# Mutating a nanobody against a DUF2249 domain

The site on this DUF2249 domain-containing protein from Roseateles posed a mixed chemical problem. Aromatic side chains, which tend to avoid water, lay near charged groups and backbone atoms that need water or a polar partner. A binder had to accommodate both.

Target sequence: MAELCLQGLDDCAAHERLLARFDALPLGHSLDLLAADDPQPLFFQLASARPGQFDWRYLEQGPTLWRVRLLRLAEAPPRPCQESCPCSLRGDR

Starting nanobody: QVQLVESGGGLVQAGDSLRLSCAASGLLSSFYPVGWFRQAPGREREFVASINNGGRTKYGTDSVKGRFAISRDNAKNTMYLQMNSLKPEDTAVYYCAAASLSAGRLGPIYWGQGTQVTVSS

Predicted starting complex, target first:
Amino acid sequence: MAELCLQGLDDCAAHERLLARFDALPLGHSLDLLAADDPQPLFFQLASARPGQFDWRYLEQGPTLWRVRLLRLAEAPPRPCQESCPCSLRGDR
Amino acid sequence: QVQLVESGGGLVQAGDSLRLSCAASGLLSSFYPVGWFRQAPGREREFVASINNGGRTKYGTDSVKGRFAISRDNAKNTMYLQMNSLKPEDTAVYYCAAASLSAGRLGPIYWGQGTQVTVSS
Repeated sequence: MAELCLQGLDDCAAHERLLARFDALPLGHSLDLLAADDPQPLFFQLASARPGQFDWRYLEQGPTLWRVRLLRLAEAPPRPCQESCPCSLRGDR
Repeated sequence: QVQLVESGGGLVQAGDSLRLSCAASGLLSSFYPVGWFRQAPGREREFVASINNGGRTKYGTDSVKGRFAISRDNAKNTMYLQMNSLKPEDTAVYYCAAASLSAGRLGPIYWGQGTQVTVSS
């Protein structure tokens, strides 16, 4: 079980560490985030940096221990569609 | 159908204050996490502030902490970013974001269209 302890890291360091660990995850593998407070800001930051590439599930929601299972989604090569739409969201380009 | 609409941006002078609003529609629950981001030209989108379901706040940089305050009015489905002592380096497009929370899963994420804040020296 891969884990990342966020305790003692400021938000900038936590984001940098998380991104490095996430990018090193094999597709379909998980990383558990452990924190003393809700790591929710990292969800928004990762969603901005790696959109559509992960699943975020709380396994423990405090008050003193927060555990998040971060799954790096396995991607099948998409059939070509217009670059403007993610097939699951039907957005524009 | 969740829509987020930012307002309250504009042109101000250094030292001024602004209050940004983000009105949400289509959300069925007041238990959704929300945040503010900003993006200046030629730079990556930067985390500014967030508030979770329990009301706990977090701020991105030390420069923002102490000058900016995030708050939420769940009855109006509106969140706010109070920005005090504005500096030219705060110039950016500010985006609000929200995520649905269901059975312990966060997502999907929703972004607003952005509101421009310009701080002249």

All structures and binding outcomes were predicted by a computer model, and none was measured. Numbering runs sequentially along each chain, without an antibody scheme. Each candidate carried mutations in the nanobody and was compared with the parent sequence, the best design up to that point.

## Phenylalanine 31 to isoleucine

Phe31, in CDR1, had no stable contact with the target. Isoleucine left predicted binding essentially unchanged, and the parent sequence was kept. The new residue also lacked a steady partner.

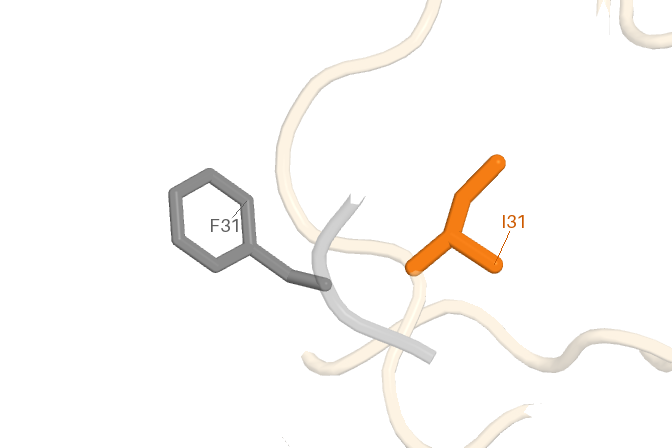
Phenylalanine 31 to isoleucine, with no target residue near enough to draw; close-ups show old side chains in gray, new ones in orange and target residues in blue. Each close-up shows one of several predicted models, with close polar atoms joined by dashes; only those that persist from model to model count as bonds in the text.

## Arginine 56 to threonine

In CDR2, Arg56 formed a salt bridge with target Asp37. The calculation was indifferent to threonine, which was not adopted. Thr56 made no lasting contact, suggesting that the bridge contributed little in this background.

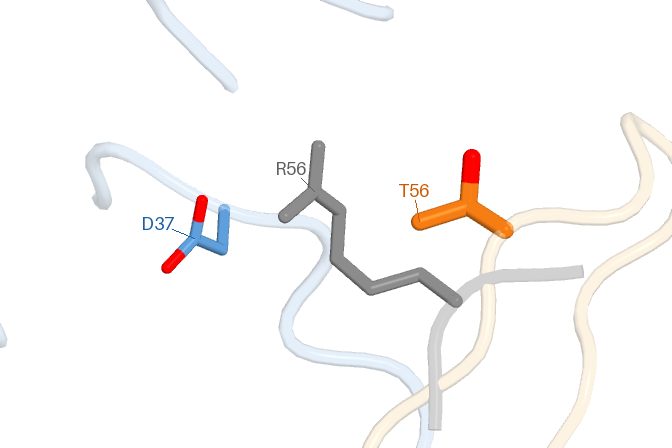
Arginine 56 to threonine beside target Asp37.

## Leucine 106 to alanine

Leu106, in CDR3, rested against target Phe43, Trp56 and Tyr58 and shared a backbone hydrogen bond with Trp56. Alanine was predicted to impair binding and was discarded. The pose shifted, and Ala106 retained only the Phe43 contact. A methyl group was probably too small to span these rings.

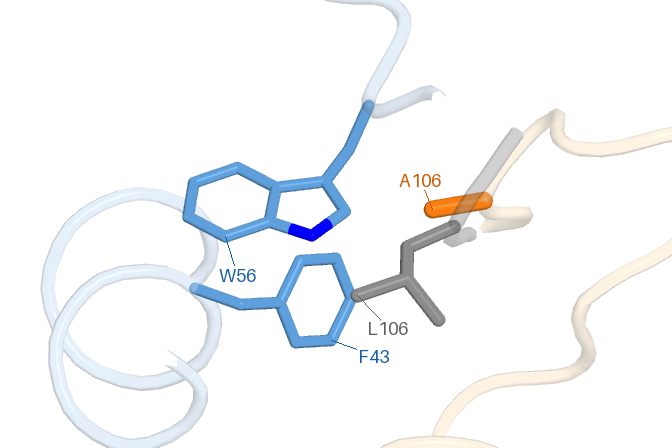
Leucine 106 to alanine with target Phe43 and Trp56, the old binder overlaid on the new pose.

## Leucine 106 to glutamine

Glutamine next replaced the same leucine among the target's three aromatic residues. The predicted effect was negative, so leucine stayed. Gln106 kept the backbone bond and touched target Phe43 and Trp56, but lost Tyr58. Its polar amide presumably suited this surface less well than branched hydrocarbon.

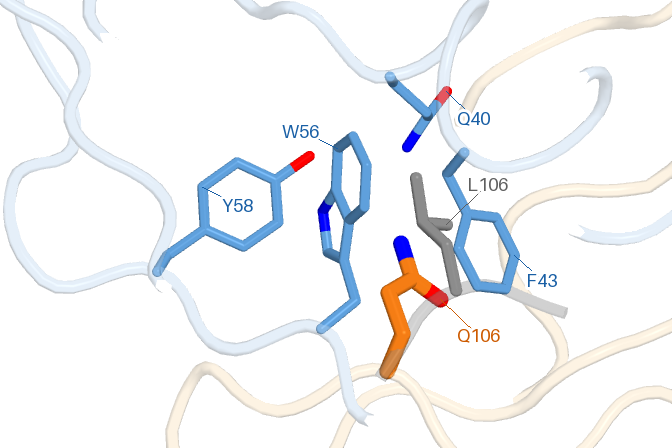
Leucine 106 to glutamine with target Gln40, Phe43, Trp56 and Tyr58.

## Arginine 105 to asparagine

Arg105 of CDR3 paired with target Asp55 while lying against the like-charged target Arg57. The asparagine candidate was inferior by the score and was dropped. Asn105 still touched Arg57 but no longer engaged Asp55, so the loss of either charge or reach could have been responsible.

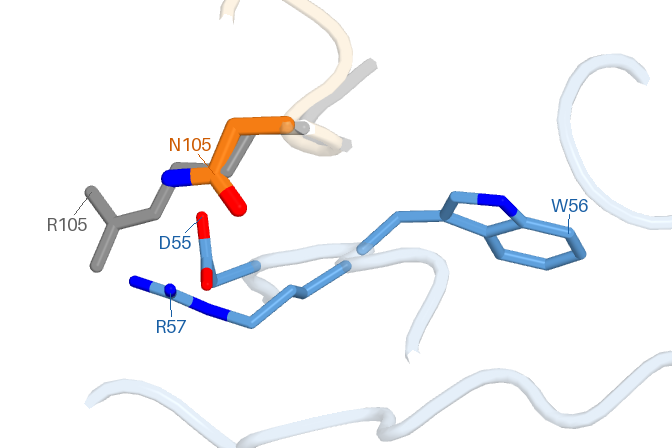
Arginine 105 to asparagine with target Asp55, Trp56 and Arg57, the old binder overlaid on the new pose.

## Proline 33 to methionine

Pro33, in CDR1, contacted Gln40 and Phe44 on the target's helix. Methionine was expected to enhance affinity, and this candidate became the parent sequence. Met33 kept both partners, but the pose shifted. Binder Ser50 and the Ile51 backbone gained hydrogen bonds to target Gln40, while binder Phe47 left target Gln45. The longer, flexible side chain may have allowed a better seating on the helix.

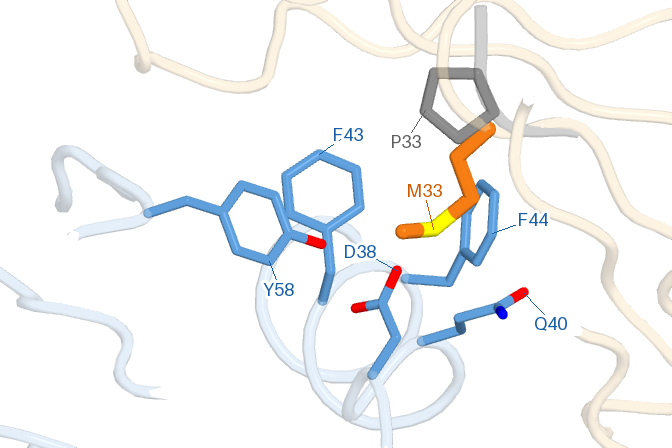
Proline 33 to methionine with target Gln40, Phe43 and Phe44, the old binder overlaid on the new pose.

## Arginine 105 to leucine

Arg105 now lay against both target Asp55 and Arg57, still forming its salt bridge. With leucine the predicted effect was neutral, and arginine was retained. Leu105 touched both residues without attraction or repulsion between charges. Read alongside asparagine, this suggested that covering the strand mattered more than the ion pair.

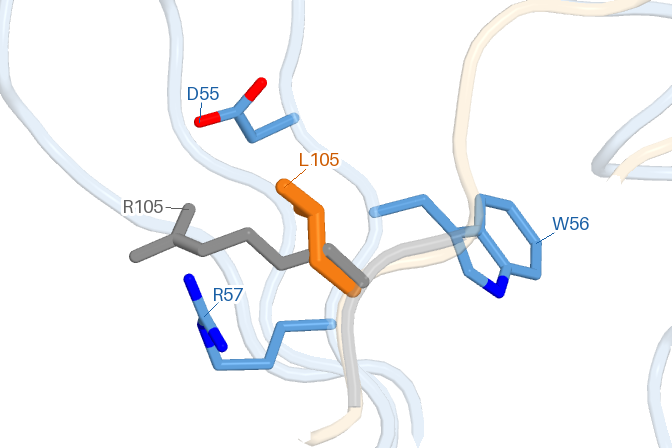
Arginine 105 to leucine with target Asp55, Trp56 and Arg57.

## Methionine 33 to leucine and asparagine 52 to methionine

Met33 touched target Gln40 and Phe44, and Asn52 of CDR2 hydrogen-bonded to target Asp38. The double mutation was disfavored by the calculation and set aside. Leu33 kept both contacts, whereas Met52 traded the hydrogen bond for packing against Gln40. Binder Tyr32 also lost target Asp38 and Tyr58. Leaving Asp38 without these partners was a plausible cost, although this candidate could not separate the two mutations.

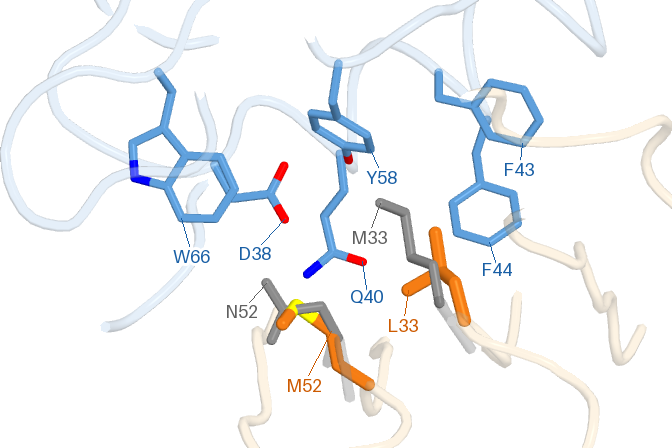
Methionine 33 to leucine and asparagine 52 to methionine with target Asp38, Gln40 and Phe44.

## Tyrosine 32 to serine and leucine 106 to glutamine

Tyr32 of CDR1 hydrogen-bonded to target Asp38 and leaned on target Tyr58, which Leu106 touched along with Phe43 and Trp56. Together the mutations were predicted to impair binding severely, and neither was kept. No reliable pose emerged, so contacts could not be assigned. Glutamine had already been unfavorable alone, and serine may have compounded the loss.

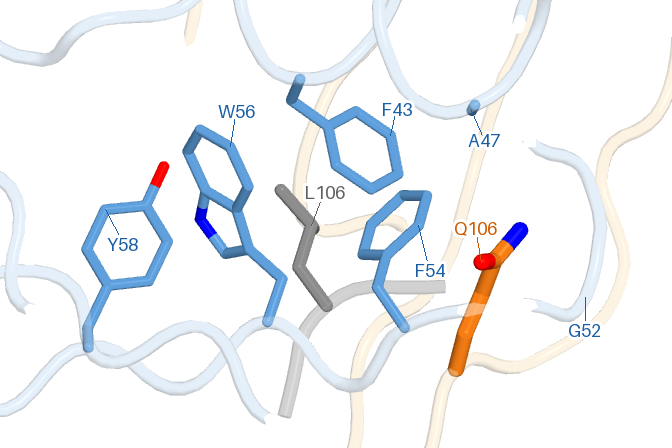
Leucine 106 to glutamine with target Phe43, Trp56 and Tyr58, the candidate overlaid on the earlier design's pose.

## Phenylalanine 31 to isoleucine and isoleucine 109 to valine

Phe31 still had no steady partner, while Ile109 of CDR3 met target Phe44 and Ala47. This candidate was superior by the score and became the parent sequence. Ile31 made no stable contact, and Val109 added target Phe43 to its neighbors. The smaller valine perhaps fitted the helix more closely. The earlier neutral result at position 31 supported this reading, but valine was never tested alone.

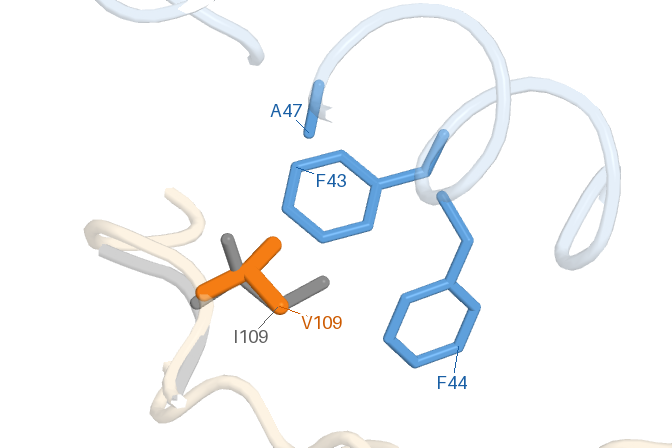
Isoleucine 109 to valine with target Phe43, Phe44 and Ala47.

## Tyrosine 32 to histidine

Tyr32 continued to link target Asp38 and Tyr58. Histidine was expected to reduce affinity and was not carried forward. His32 preserved both the hydrogen bond and the ring contact, so the contacts did not explain the result. Its smaller ring may have made them less effectively.

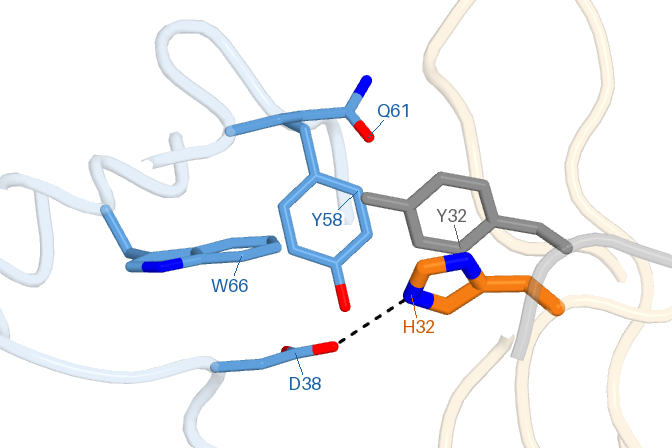
Tyrosine 32 to histidine with target Asp38 and Tyr58.

## Lysine 58 to asparagine

Binder Lys58, in CDR2, lay along target Asp37, Gln40 and Pro41. The calculation disfavored asparagine, leaving the parent sequence in place. Asn58 kept Gln40 and Pro41 but lost Asp37. A long, positive side chain probably suited the edge of this acidic loop better.

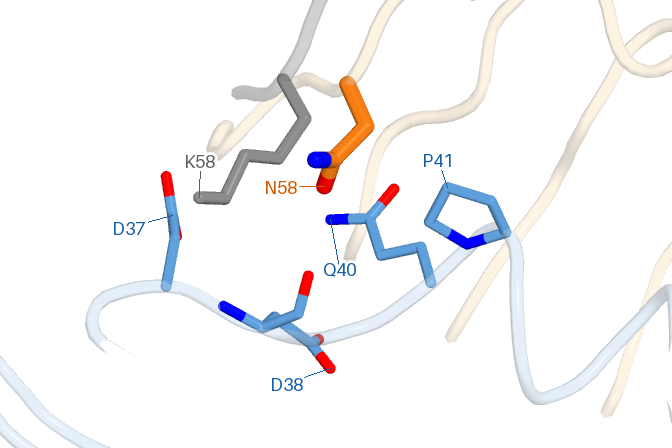
Lysine 58 to asparagine with target Asp37, Gln40 and Pro41.

## Methionine 33 to leucine

By this stage Met33 touched target Gln40, Phe43 and Phe44. For leucine alone the predicted effect was positive, and it entered the parent sequence. Leu33 had the same partners, and binder Val109 lost target Ala47, so contacts offered no clear explanation. Leucine may have filled the space with less conformational freedom to lose. The result also pointed to Met52 as the liability in the earlier pair, though the background differed.

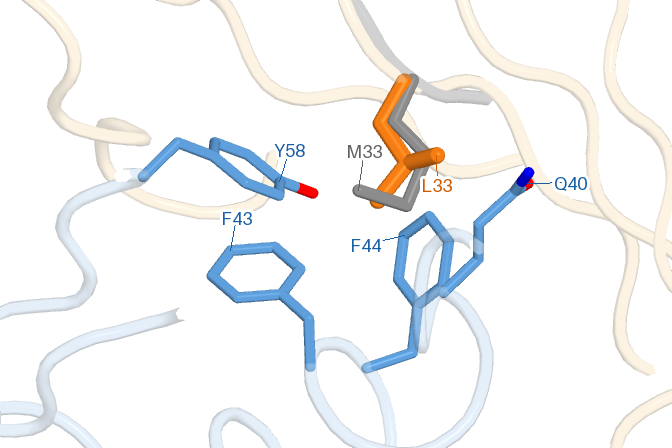
Methionine 33 to leucine with target Gln40, Phe43 and Phe44.

## Asparagine 52 to arginine

Asn52 supplied a hydrogen bond to target Asp38. Arginine was expected to reduce affinity sharply and was rejected. Arg52 formed a salt bridge with Asp38, hydrogen-bonded to target Gln40 and reached target Trp66. However, binder Ser50 lost its packing on Gln40, Ile51 its backbone bond there, and Arg56 its bond to the target Pro63 backbone. The bulky side chain apparently disrupted more than it supplied.

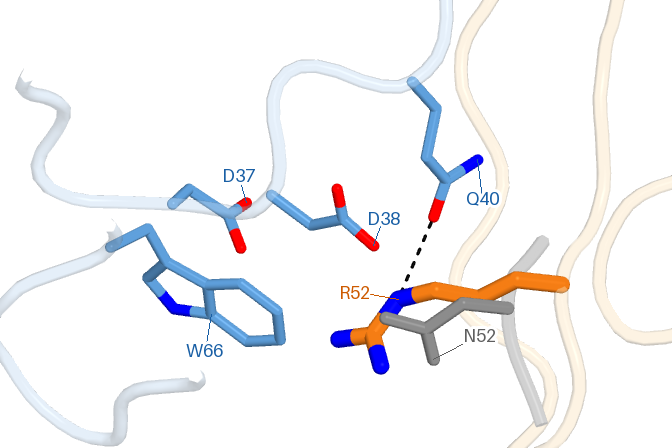
Asparagine 52 to arginine with target Asp38, Gln40 and Trp66.

## Leucine 33 to tyrosine

Leu33 sat against target Gln40, Phe43 and Phe44. The tyrosine candidate was far inferior by the score, so leucine remained. Tyr33 gained hydrogen bonds to target Asp38 and Tyr58 but lost Phe43. Binder Ser50 no longer packed against target Gln40, and binder Arg56 lost target Pro63 and Trp66. The rigid ring was probably too large for a space that accepted methionine and leucine.

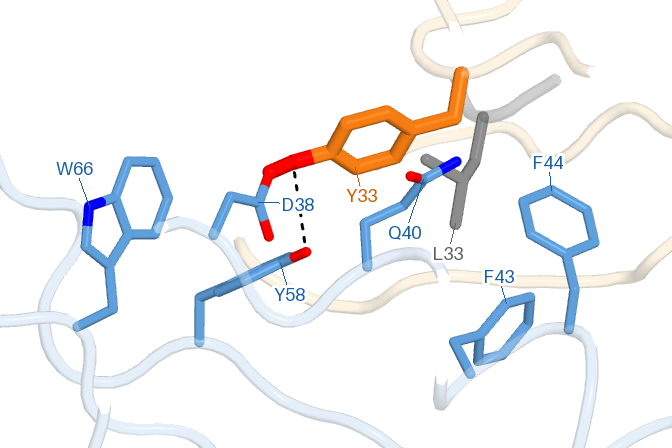
Leucine 33 to tyrosine with target Asp38, Gln40, Phe43, Phe44 and Tyr58.

## Tyrosine 32 to aspartate

Aspartate replaced the tyrosine spanning target Asp38 and Tyr58. The predicted effect was strongly negative, and the candidate was discarded. Asp32 had no stable partner, and several CDR2 contacts with target Gln40 and Pro63 disappeared. Losing the ring was a likely cause, possibly worsened by repulsion from Asp38.

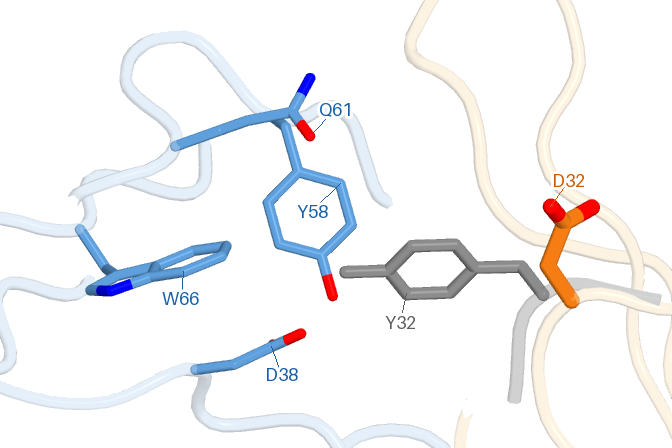
Tyrosine 32 to aspartate with target Asp38 and Tyr58.

## Leucine 106 to asparagine

Leu106 still held its backbone bond to target Trp56 and its contacts with the three rings. Asparagine was heavily disfavored by the calculation and was not kept. In a shifted pose, Asn106 bonded instead to the backbone of target Arg50, Gly52, Gln53 and Phe54, and binder Tyr32 lost target Asp38. Although close to leucine in size, asparagine evidently could not replace its hydrophobic packing.

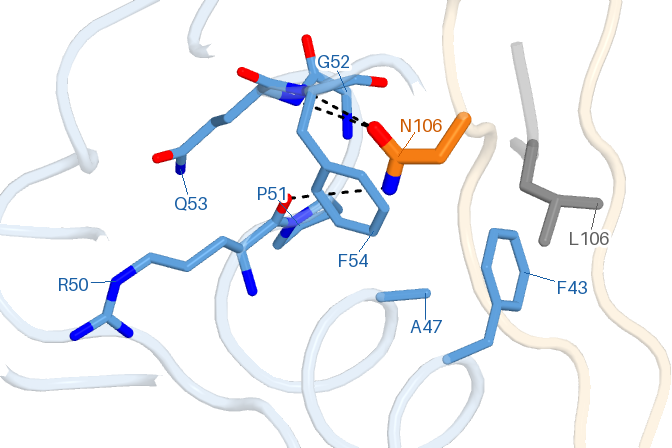
Leucine 106 to asparagine with target Phe43, Arg50, Gly52, Gln53 and Phe54, the old binder overlaid on the new pose.

## Tyrosine 32 to threonine

Threonine offered a hydroxyl on a short side chain where Tyr32 reached target Asp38 and Tyr58. It was predicted to impair binding greatly, and tyrosine stayed. Thr32 held neither contact. Because threonine is uncharged, lost reach and aromatic surface seemed the explanation it shared with aspartate.

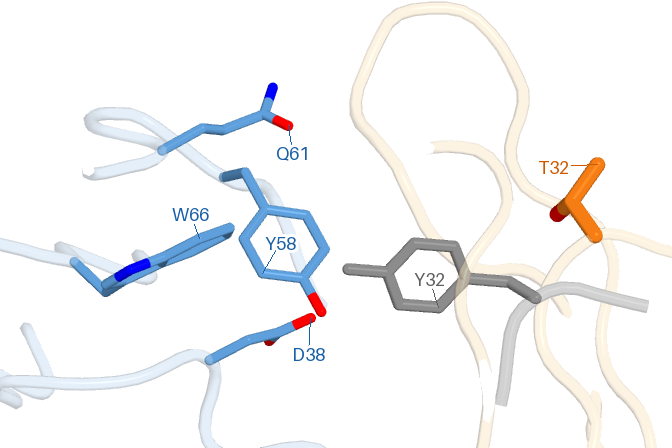
Tyrosine 32 to threonine with target Asp38 and Tyr58.

## The resulting design and the target's preferences

The best design carried phenylalanine 31 to isoleucine, proline 33 to leucine and isoleucine 109 to valine. It was far superior to the starting nanobody by the score, and its interface was modelled with confidence.

Final nanobody: QVQLVESGGGLVQAGDSLRLSCAASGLLSSIYLVGWFRQAPGREREFVASINNGGRTKYGTDSVKGRFAISRDNAKNTMYLQMNSLKPEDTAVYYCAAASLSAGRLGPVYWGQGTQVTVSS

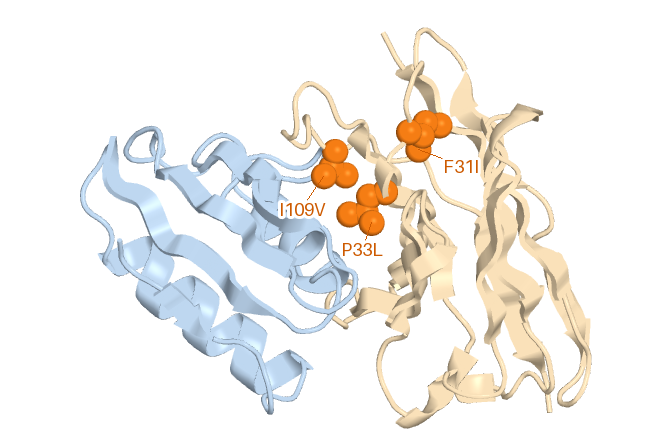
The final complex, with the target pale blue, the binder pale orange and side chains differing from the start as orange spheres.

The predictions favored aliphatic side chains against the target's aromatic residues. Leucine at binder position 33, and probably valine at 109, suited target Phe43 and Phe44. Leucine at 106 covered target Phe43, Trp56 and Tyr58, while the CDR3 backbone paired with the target strand.

Around target Asp37, Asp38 and Gln40, the predictions favored tyrosine at binder position 32, a compact asparagine at 52 and lysine at 58, with Ser50 and Ile51 bonding to Gln40. Binder position 105 accepted arginine or leucine but fared worse with asparagine, and the salt bridge from binder Arg56 appeared dispensable in the starting design.

The calculations argued against small or polar residues at binder position 106, short side chains at 32, a bulky ring at 33 and long side chains at 52. New hydrogen bonds and salt bridges brought no predicted benefit when they displaced the surrounding contacts.